# Redesigning a minibinder against a bacterial DUF1273 domain-containing protein

Target sequence: MVGTTCAFTGHRPHKFPWKDNEADPRCIALKETLAGQIATLAGAGVTEYFTGGADGTDCWAAEIVLDLREKNPALKLRCVLPYGGQADRWSDSARERYHSILKRADSVDYVSRQYYDGCMIDRNHRLVESAGLLLAVFSGVRRSGTGATVSYARKLGREIIVIDPLTRSVTHEGGGA

Starting binder, 78 residues: SKYKKFKKAWEKVKKKAKGTGTLKGIYIDFDDPDDPNIISIYDDTDDKFKQYQLNLRGVTTPEEFIKKLLEFLKYIKQ

Folding the sequences together gives this model.
Amino acid sequence: MVGTTCAFTGHRPHKFPWKDNEADPRCIALKETLAGQIATLAGAGVTEYFTGGADGTDCWAAEIVLDLREKNPALKLRCVLPYGGQADRWSDSARERYHSILKRADSVDYVSRQYYDGCMIDRNHRLVESAGLLLAVFSGVRRSGTGATVSYARKLGREIIVIDPLTRSVTHEGGGA
Amino acid sequence: SKYKKFKKAWEKVKKKAKGTGTLKGIYIDFDDPDDPNIISIYDDTDDKFKQYQLNLRGVTTPEEFIKKLLEFLKYIKQ
Repeated sequence: MVGTTCAFTGHRPHKFPWKDNEADPRCIALKETLAGQIATLAGAGVTEYFTGGADGTDCWAAEIVLDLREKNPALKLRCVLPYGGQADRWSDSARERYHSILKRADSVDYVSRQYYDGCMIDRNHRLVESAGLLLAVFSGVRRSGTGATVSYARKLGREIIVIDPLTRSVTHEGGGA
Repeated sequence: SKYKKFKKAWEKVKKKAKGTGTLKGIYIDFDDPDDPNIISIYDDTDDKFKQYQLNLRGVTTPEEFIKKLLEFLKYIKQ
């Protein structure tokens, strides 16, 4: 079913100039742009949303989908996690957000029961493989986890929407092979 | 932290190689927010691009780090 599935990728807080300060006006504006893009996709018939559950972009996107789902129950949030301990070293507030998202998600799936080298990368590949569309909060810095995920999506011919976290400009690329 | 010494050792080895051989196009990000023992390795050679991760648990010296890194790079460049 073309155009019904969307995966998320994007930078974690340490890659943004505001770090963990989500009260920064730049962060608020980015979240508003992200929410606008997700709402547009939902209105266009995209019903299944896949998050990796990473701190930052993944969690923000997940919360936006869950909020929209309150008024549009056709929307589904699906978590694709690398292993059970992804959030073990996060701050208390970040872990609380993460577990709240998992509790509310329509499905939670783990790539592996235990950590192994590359499980984070394998989770990212599975996100891209699960959806026809990738929505990326991405600065364009190629040598990053987000950059590698976007590169993989390009290799597979996915449609990609990129939000620049600093300018909030939105670009579309790819789709079809 | 051990990242500082490992990063310095890597920069020295990369400088000696002058961008040639198995080190061509290799970049390392020591800043993993989830686990201080994990590094990201990007192979950005020509028109190919791949990400790898390497867990340095149990690696305590720069010499051990460089040895483990070079063995890994030989393996993935086959």

Every structure and binding outcome here comes from computation, not from experiment.

The site on this DUF1273 protein is rich in positive charge. Target R12, H14, K15, R89 and W90 meet the binder's acidic stretch from D29 to P36. A target loop carrying R142, R143 and S144 meets binder Y27, Y42, D44 and F49. Target Y115, M120, I121, G145 and A148 offer uncharged surface near the binder's second and third strands. All replacements are in the binder, and each trial is made from, and compared with, the best design so far.

## Trial 1

If you tried Y42→F, F49→L and N55→S, what outcome for binding would you anticipate?

Result: A predicted improvement, and all three replacements are carried forward. In strand 2, F42 still rests against target R143 and S144, but lacks the hydroxyl that hydrogen-bonded to the backbone of target G145. The smaller loop residue L49 keeps target A148 and S151 while letting go of R142 and R143. In strand 3, N55 only grazed target Y115 and D117, whereas S55 makes a backbone hydrogen bond to D117. The new bond or an easier fit may outweigh the lost contacts, but no single replacement can be credited.

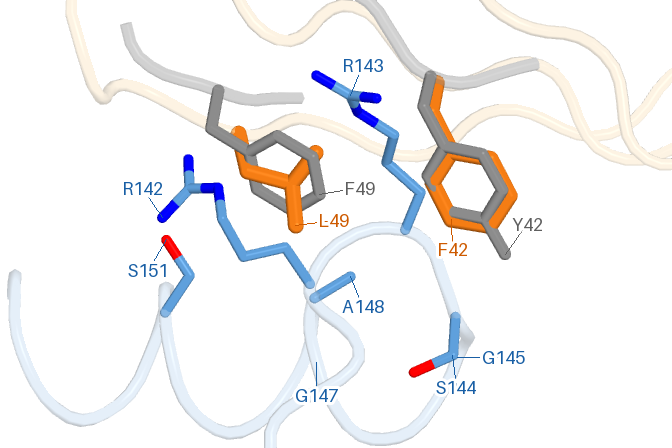
F49→L and Y42→F, with old side chains gray, new ones orange, and target residues including R143, S144 and A148 blue. In every panel, a dashed line is a polar contact in that particular model; only those that persist from model to model count as bonds in the text.

## Trial 2

Evaluate F42→Q, D47→E and Q53→Y: better binder, worse binder, or equivalent?

Result: A far worse binder, by prediction. The variant cannot be placed reliably on the target, so only the old contacts offer clues. Glutamine removes the ring lying against target R143 and S144, and tyrosine adds bulk in strand 3 where Q53 meets target M120 and I121. Either seems a likelier cause than the mild change at loop residue D47, which only brushes target R142.

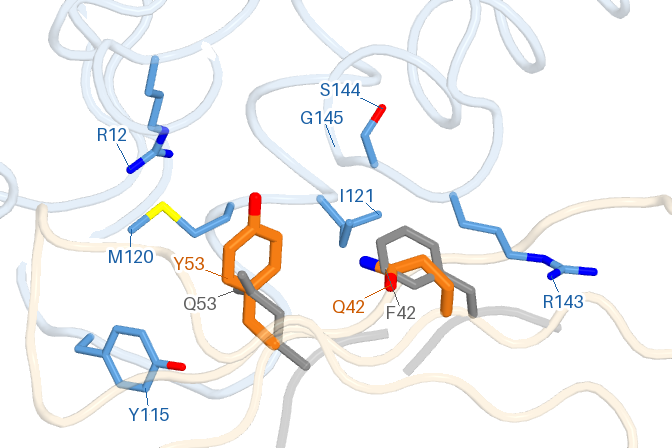
Q53→Y and F42→Q, with target M120, I121, R143 and S144.

## Trial 3

What do K48→R and L49→R do to the binder's predicted affinity?

Result: They lower it sharply in the model, leaving no dependable bound structure. Binder K48 has no steady contact, but its loop neighbor L49 sits on target A148 and S151. An arginine there plausibly spoils that packing and brings positive charge close to target R142 and R143.

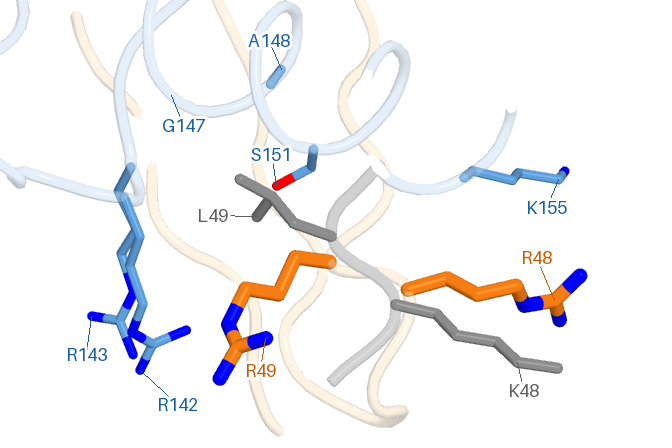
L49→R and K48→R, with target R142, A148, S151 and K155.

## Trial 4

For binding to the target, is the variant with F42→Y, L49→F and K50→S an upgrade or a downgrade?

Result: A predicted downgrade. Y42 recovers its hydrogen bond to target G145, F49 again reaches target R142 and R143, and binder D44 gains packing against R142. Position 50, in strand 3, makes no steady contact either way. These added contacts do not explain the decline. Since S55 remains, the result suggests that the F42 and L49 pair contributed in trial 1, although K50→S clouds the comparison.

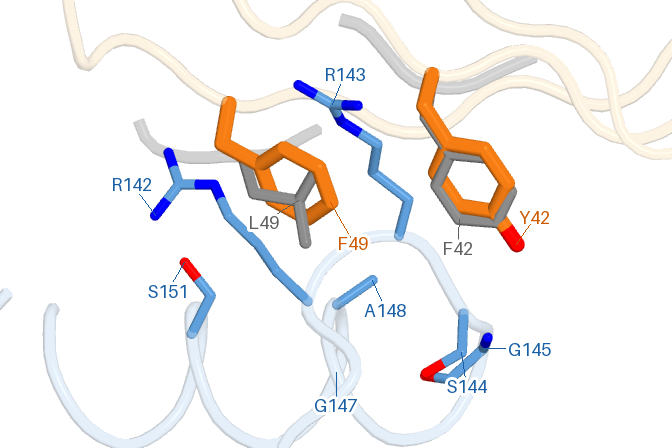
L49→F and F42→Y, with target R142, R143, G145 and A148.

## Trial 5

Is the variant with K50→Q and Y75→K a weaker or stronger partner for the target?

Result: Stronger, the prediction says, and both replacements are kept. Q50 lightly touches target K155, while position 75, in helix 2, stays out of contact. Elsewhere the binder closes around target R142: D44 and L49 pack against it, and D47 gains a backbone hydrogen bond. Removing a positive charge near target K155 may help, but K50→S also removed it in a losing variant, so that reading is tentative.

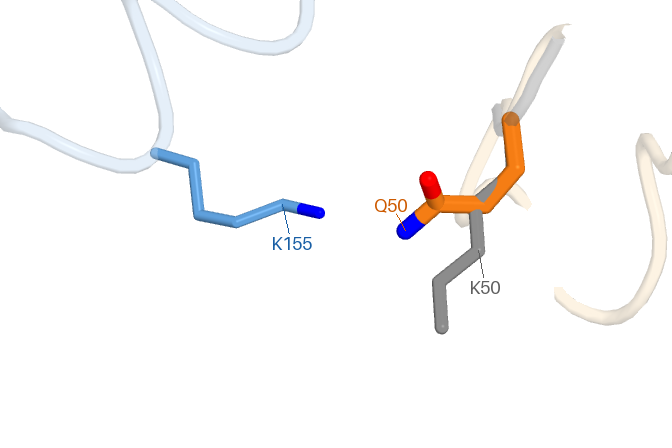
K50→Q, with target K155.

## Trial 6

If you tried D35→L, F42→L and Y52→M, what would you expect for binding?

Result: A steep predicted decline, with no trustworthy placement on the target. Loop residue D35 lay against target R89, a natural partner for an acid, and Y52 in strand 3 only skimmed target I121. L42 remains hydrophobic but offers no flat ring to target R143 and S144. Shape may therefore matter at 42, though the other replacements could share the blame.

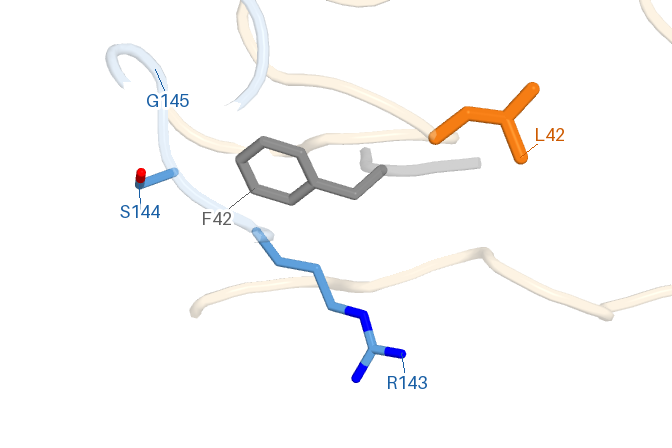
F42→L, with the variant laid onto the earlier design's pose beside target R143, S144 and G145.

## Trial 7

Evaluate D34→M and I38→D: better binder, worse binder, or equivalent?

Result: A worse binder, as modelled. Loop residue D34 had a salt bridge to target R12 and a hydrogen bond to W90; methionine instead leans on target R12, M120 and I121. In strand 2, I38's packing against target Y115 becomes a hydrogen bond from D38. Nearby contacts shift, and binder D32 picks up a salt bridge to target R12. The new contacts apparently do not repay the loss of D34's polar bonds, I38's nonpolar contact, or both.

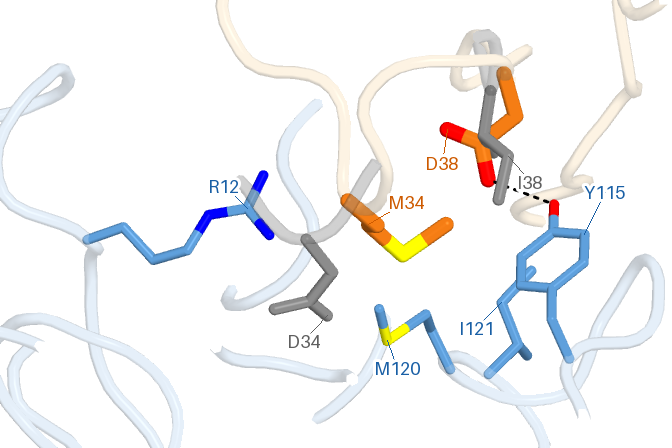
D34→M and I38→D, with the old binder laid onto the new pose beside target R12, Y115, M120 and I121.

## Trial 8

What do F42→Y, K48→D and Q51→M do to predicted affinity?

Result: They lower computed affinity greatly. Y42 hydrogen-bonds to target G145, and D48 forms a salt bridge with target K155 where K48 merely grazed R142. In strand 3, M51 keeps Q51's contacts with target I121 and A148 and adds G145. Each change looks attractive, so the contacts leave the loss unexplained. F42→Y is shared with trial 4, making it a suspect.

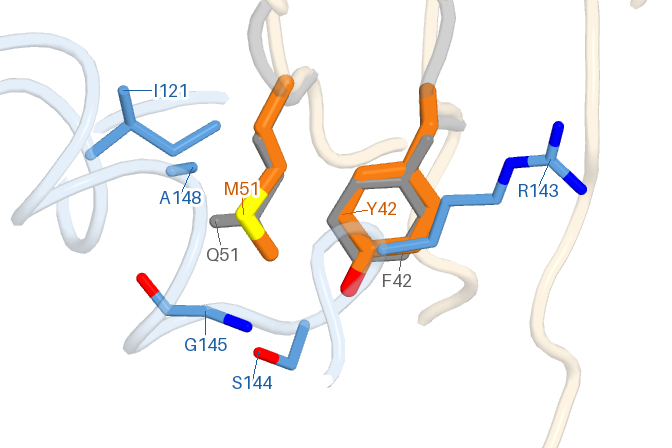
Q51→M and F42→Y, with target I121, R143, G145 and A148.

## Trial 9

Is the variant with Y27→D, Q50→Y and Q51→Y an upgrade or a downgrade for binding?

Result: A large predicted downgrade. In strand 1, D27 still touches target R143 but loses Y27's hydrogen bond to it. Y50 gives up the faint contact with target K155, and Y51 covers target I121, G145 and A148. Binder D44 also loses its packing, and D47 its backbone hydrogen bond, with target R142. A looser hold on this arginine loop is a plausible cause.

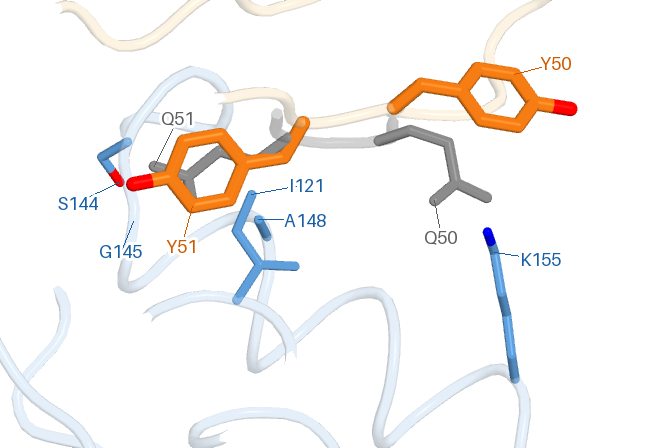
Q51→Y and Q50→Y, with target I121, G145, A148 and K155.

## Trial 10

Do Y27→D, D29→E and F42→H make a weaker or stronger partner for the target?

Result: Much weaker, it appears from the model. D27 trades Y27's hydrogen bond for a salt bridge with target R143, E29 in the same strand keeps the salt bridge to target K15, and H42 still meets target R143 and S144. Binder D32 even gains a salt bridge to target R12. Charge pairing is evidently not enough. Target R143 may prefer the broad rings of Y27 and F42 to smaller, more polar side chains.

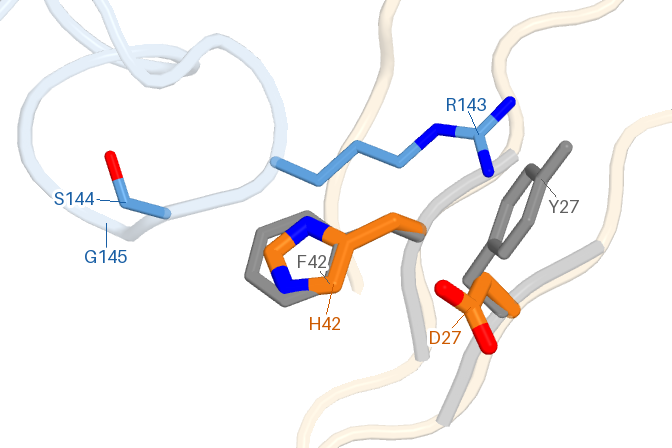
F42→H and Y27→D, with target R143, S144 and G145.

## Trial 11

If you tried F42→N and K48→Q, what outcome for binding would you anticipate?

Result: A large predicted decline, and no convincing complex emerges. Binder K48 hardly reaches target R142, whereas F42 lies against target R143 and S144. Swapping that ring for a small amide is the likelier cause, echoing the glutamine in trial 2.

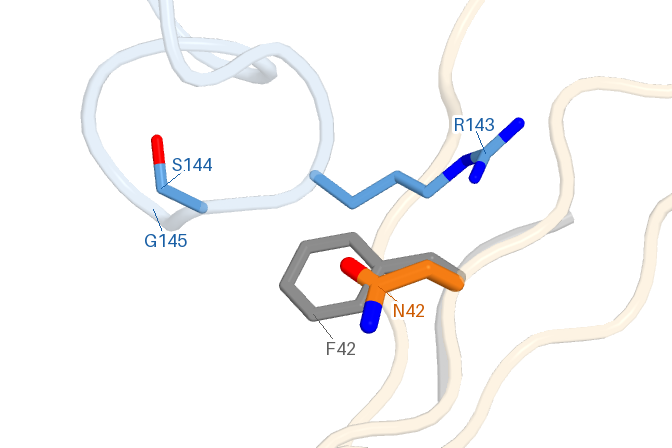
F42→N, with the variant laid onto the earlier design's pose beside target R143, S144 and G145.

## Trial 12

Evaluate D44→A, D47→F and L49→M: better binder, worse binder, or equivalent?

Result: A far worse binder, by computation. In this loop, A44 loses the salt bridges to target R142 and R143, and F47 loses the backbone hydrogen bond to R142. M49 adds contact with target R143 and a backbone hydrogen bond to S151, but binder Q51 slips off target A148. Stripping acids from beside the arginines probably costs more than methionine returns.

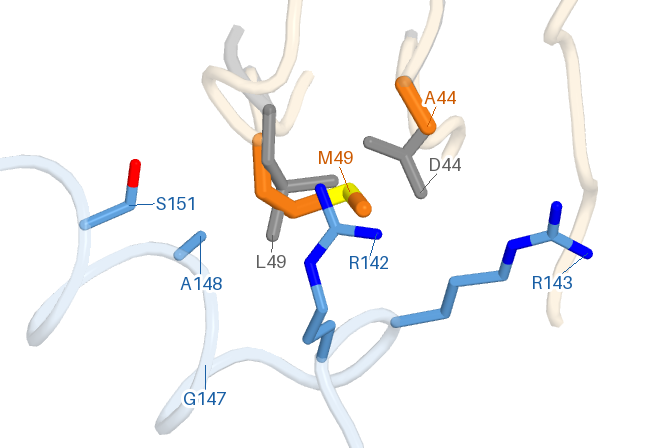
L49→M and D44→A, with target R142, R143, A148 and S151.

## Trial 13

What do T20→S, N37→R and Q51→M do to predicted affinity?

Result: They raise it in the model, and all three are carried forward. Position 20, in helix 1, has no steady contact before or after. Loop residue 37, previously out of contact, now puts positive charge near target R89, while binder R57 ceases to do so. M51 spreads over target I121, G145 and A148, a patch suited to a flexible nonpolar chain, and binder D34 gains packing against target W90 and M120. Better packing may explain the gain, but Q51→M also appears in the losing trial 8, so any benefit depends on what accompanies it.

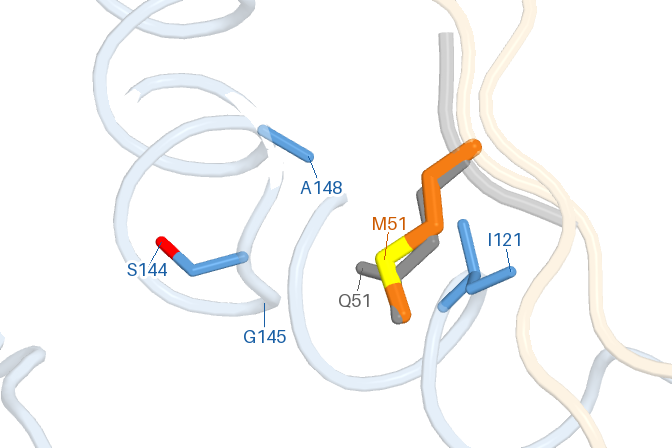
Q51→M, with target I121, S144, G145 and A148.

## Trial 14

For binding, is the variant with F42→Y, L49→Y and Q53→F an upgrade or a downgrade?

Result: A severe predicted downgrade, with the bound arrangement left uncertain. All three side chains grow at points already in contact: F42 on target R143 and S144, L49 on target R142 and A148, and Q53 on target M120 and I121. Crowding is a reasonable guess.

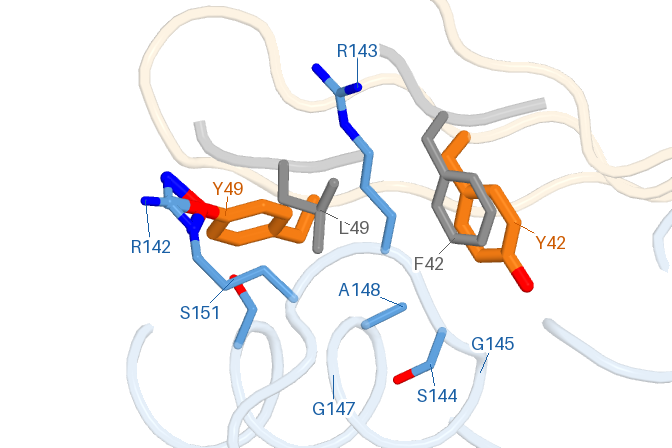
L49→Y and F42→Y, with target R142, R143, S144 and A148.

## Trial 15

Is the variant with P33→D, F42→Y and Q53→N a weaker or stronger partner?

Result: Weaker, according to the prediction. Loop residue P33 nestled against target R12 and H14, which D33 scarcely reaches. The shorter N53 keeps target I121 but loses M120, and binder D34 loses M120 too. Y42 again bonds to target G145, and binder D31 and D32 gain polar contacts with target H14 and K15. The lost packing seems to outweigh these additions.

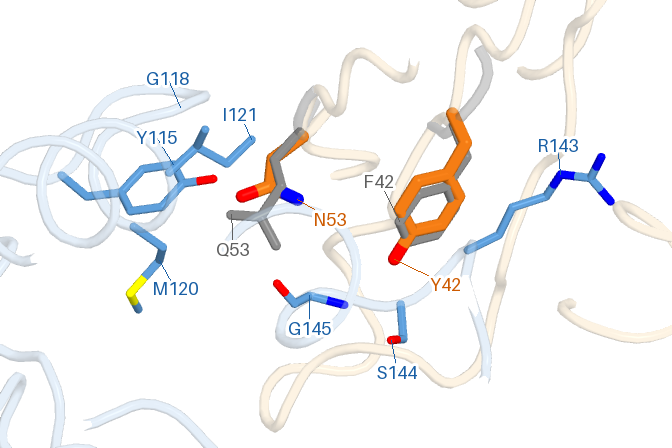
Q53→N and F42→Y, with target M120, I121, R143 and G145.

## The final design

The best design overall comes from trial 13 and is predicted to bind far better than the start. It carries T20→S, N37→R, Y42→F, F49→L, K50→Q, Q51→M, N55→S and Y75→K.

Final sequence: SKYKKFKKAWEKVKKKAKGSGTLKGIYIDFDDPDDPRIISIFDDTDDKLQMYQLSLRGVTTPEEFIKKLLEFLKKIKQ

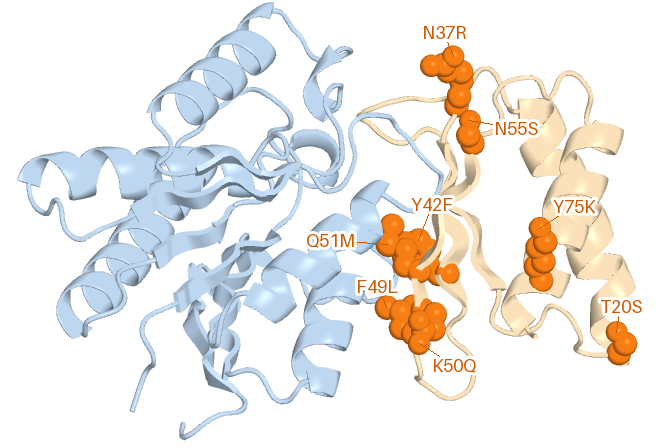
The whole final complex, with the target pale blue, the binder pale orange, and side chains that differ from the start as orange spheres.

## What this target wants from a binder

Every trial changes several residues, so preferences at single positions are inferences. At the target's R142 to S144 loop, the predictions favor aromatic rings at binder 27 and 42 together with an acid at 44. Phenylalanine at 42 is the most consistent signal: every variant replacing it, even with tyrosine, fares worse.

Across target M120, I121, G145 and A148, they favor medium-sized binder side chains: nonpolar L49 and M51, and glutamine at 53. Nearby, binder I38 covers target Y115, and S55 makes a backbone hydrogen bond to target D117. Around target R12, H14, R89 and W90, the favored design keeps binder P33 for packing and D32, D34 and D35 for salt bridges.

The predictions argue against aromatic bulk at binder 49, 51 or 53, arginine at 49, acids in place of Y27, P33 or I38, and removal of D34 or D44. They also caution against giving up close packing for an extra hydrogen bond or salt bridge, since several variants gain such bonds and still fall behind.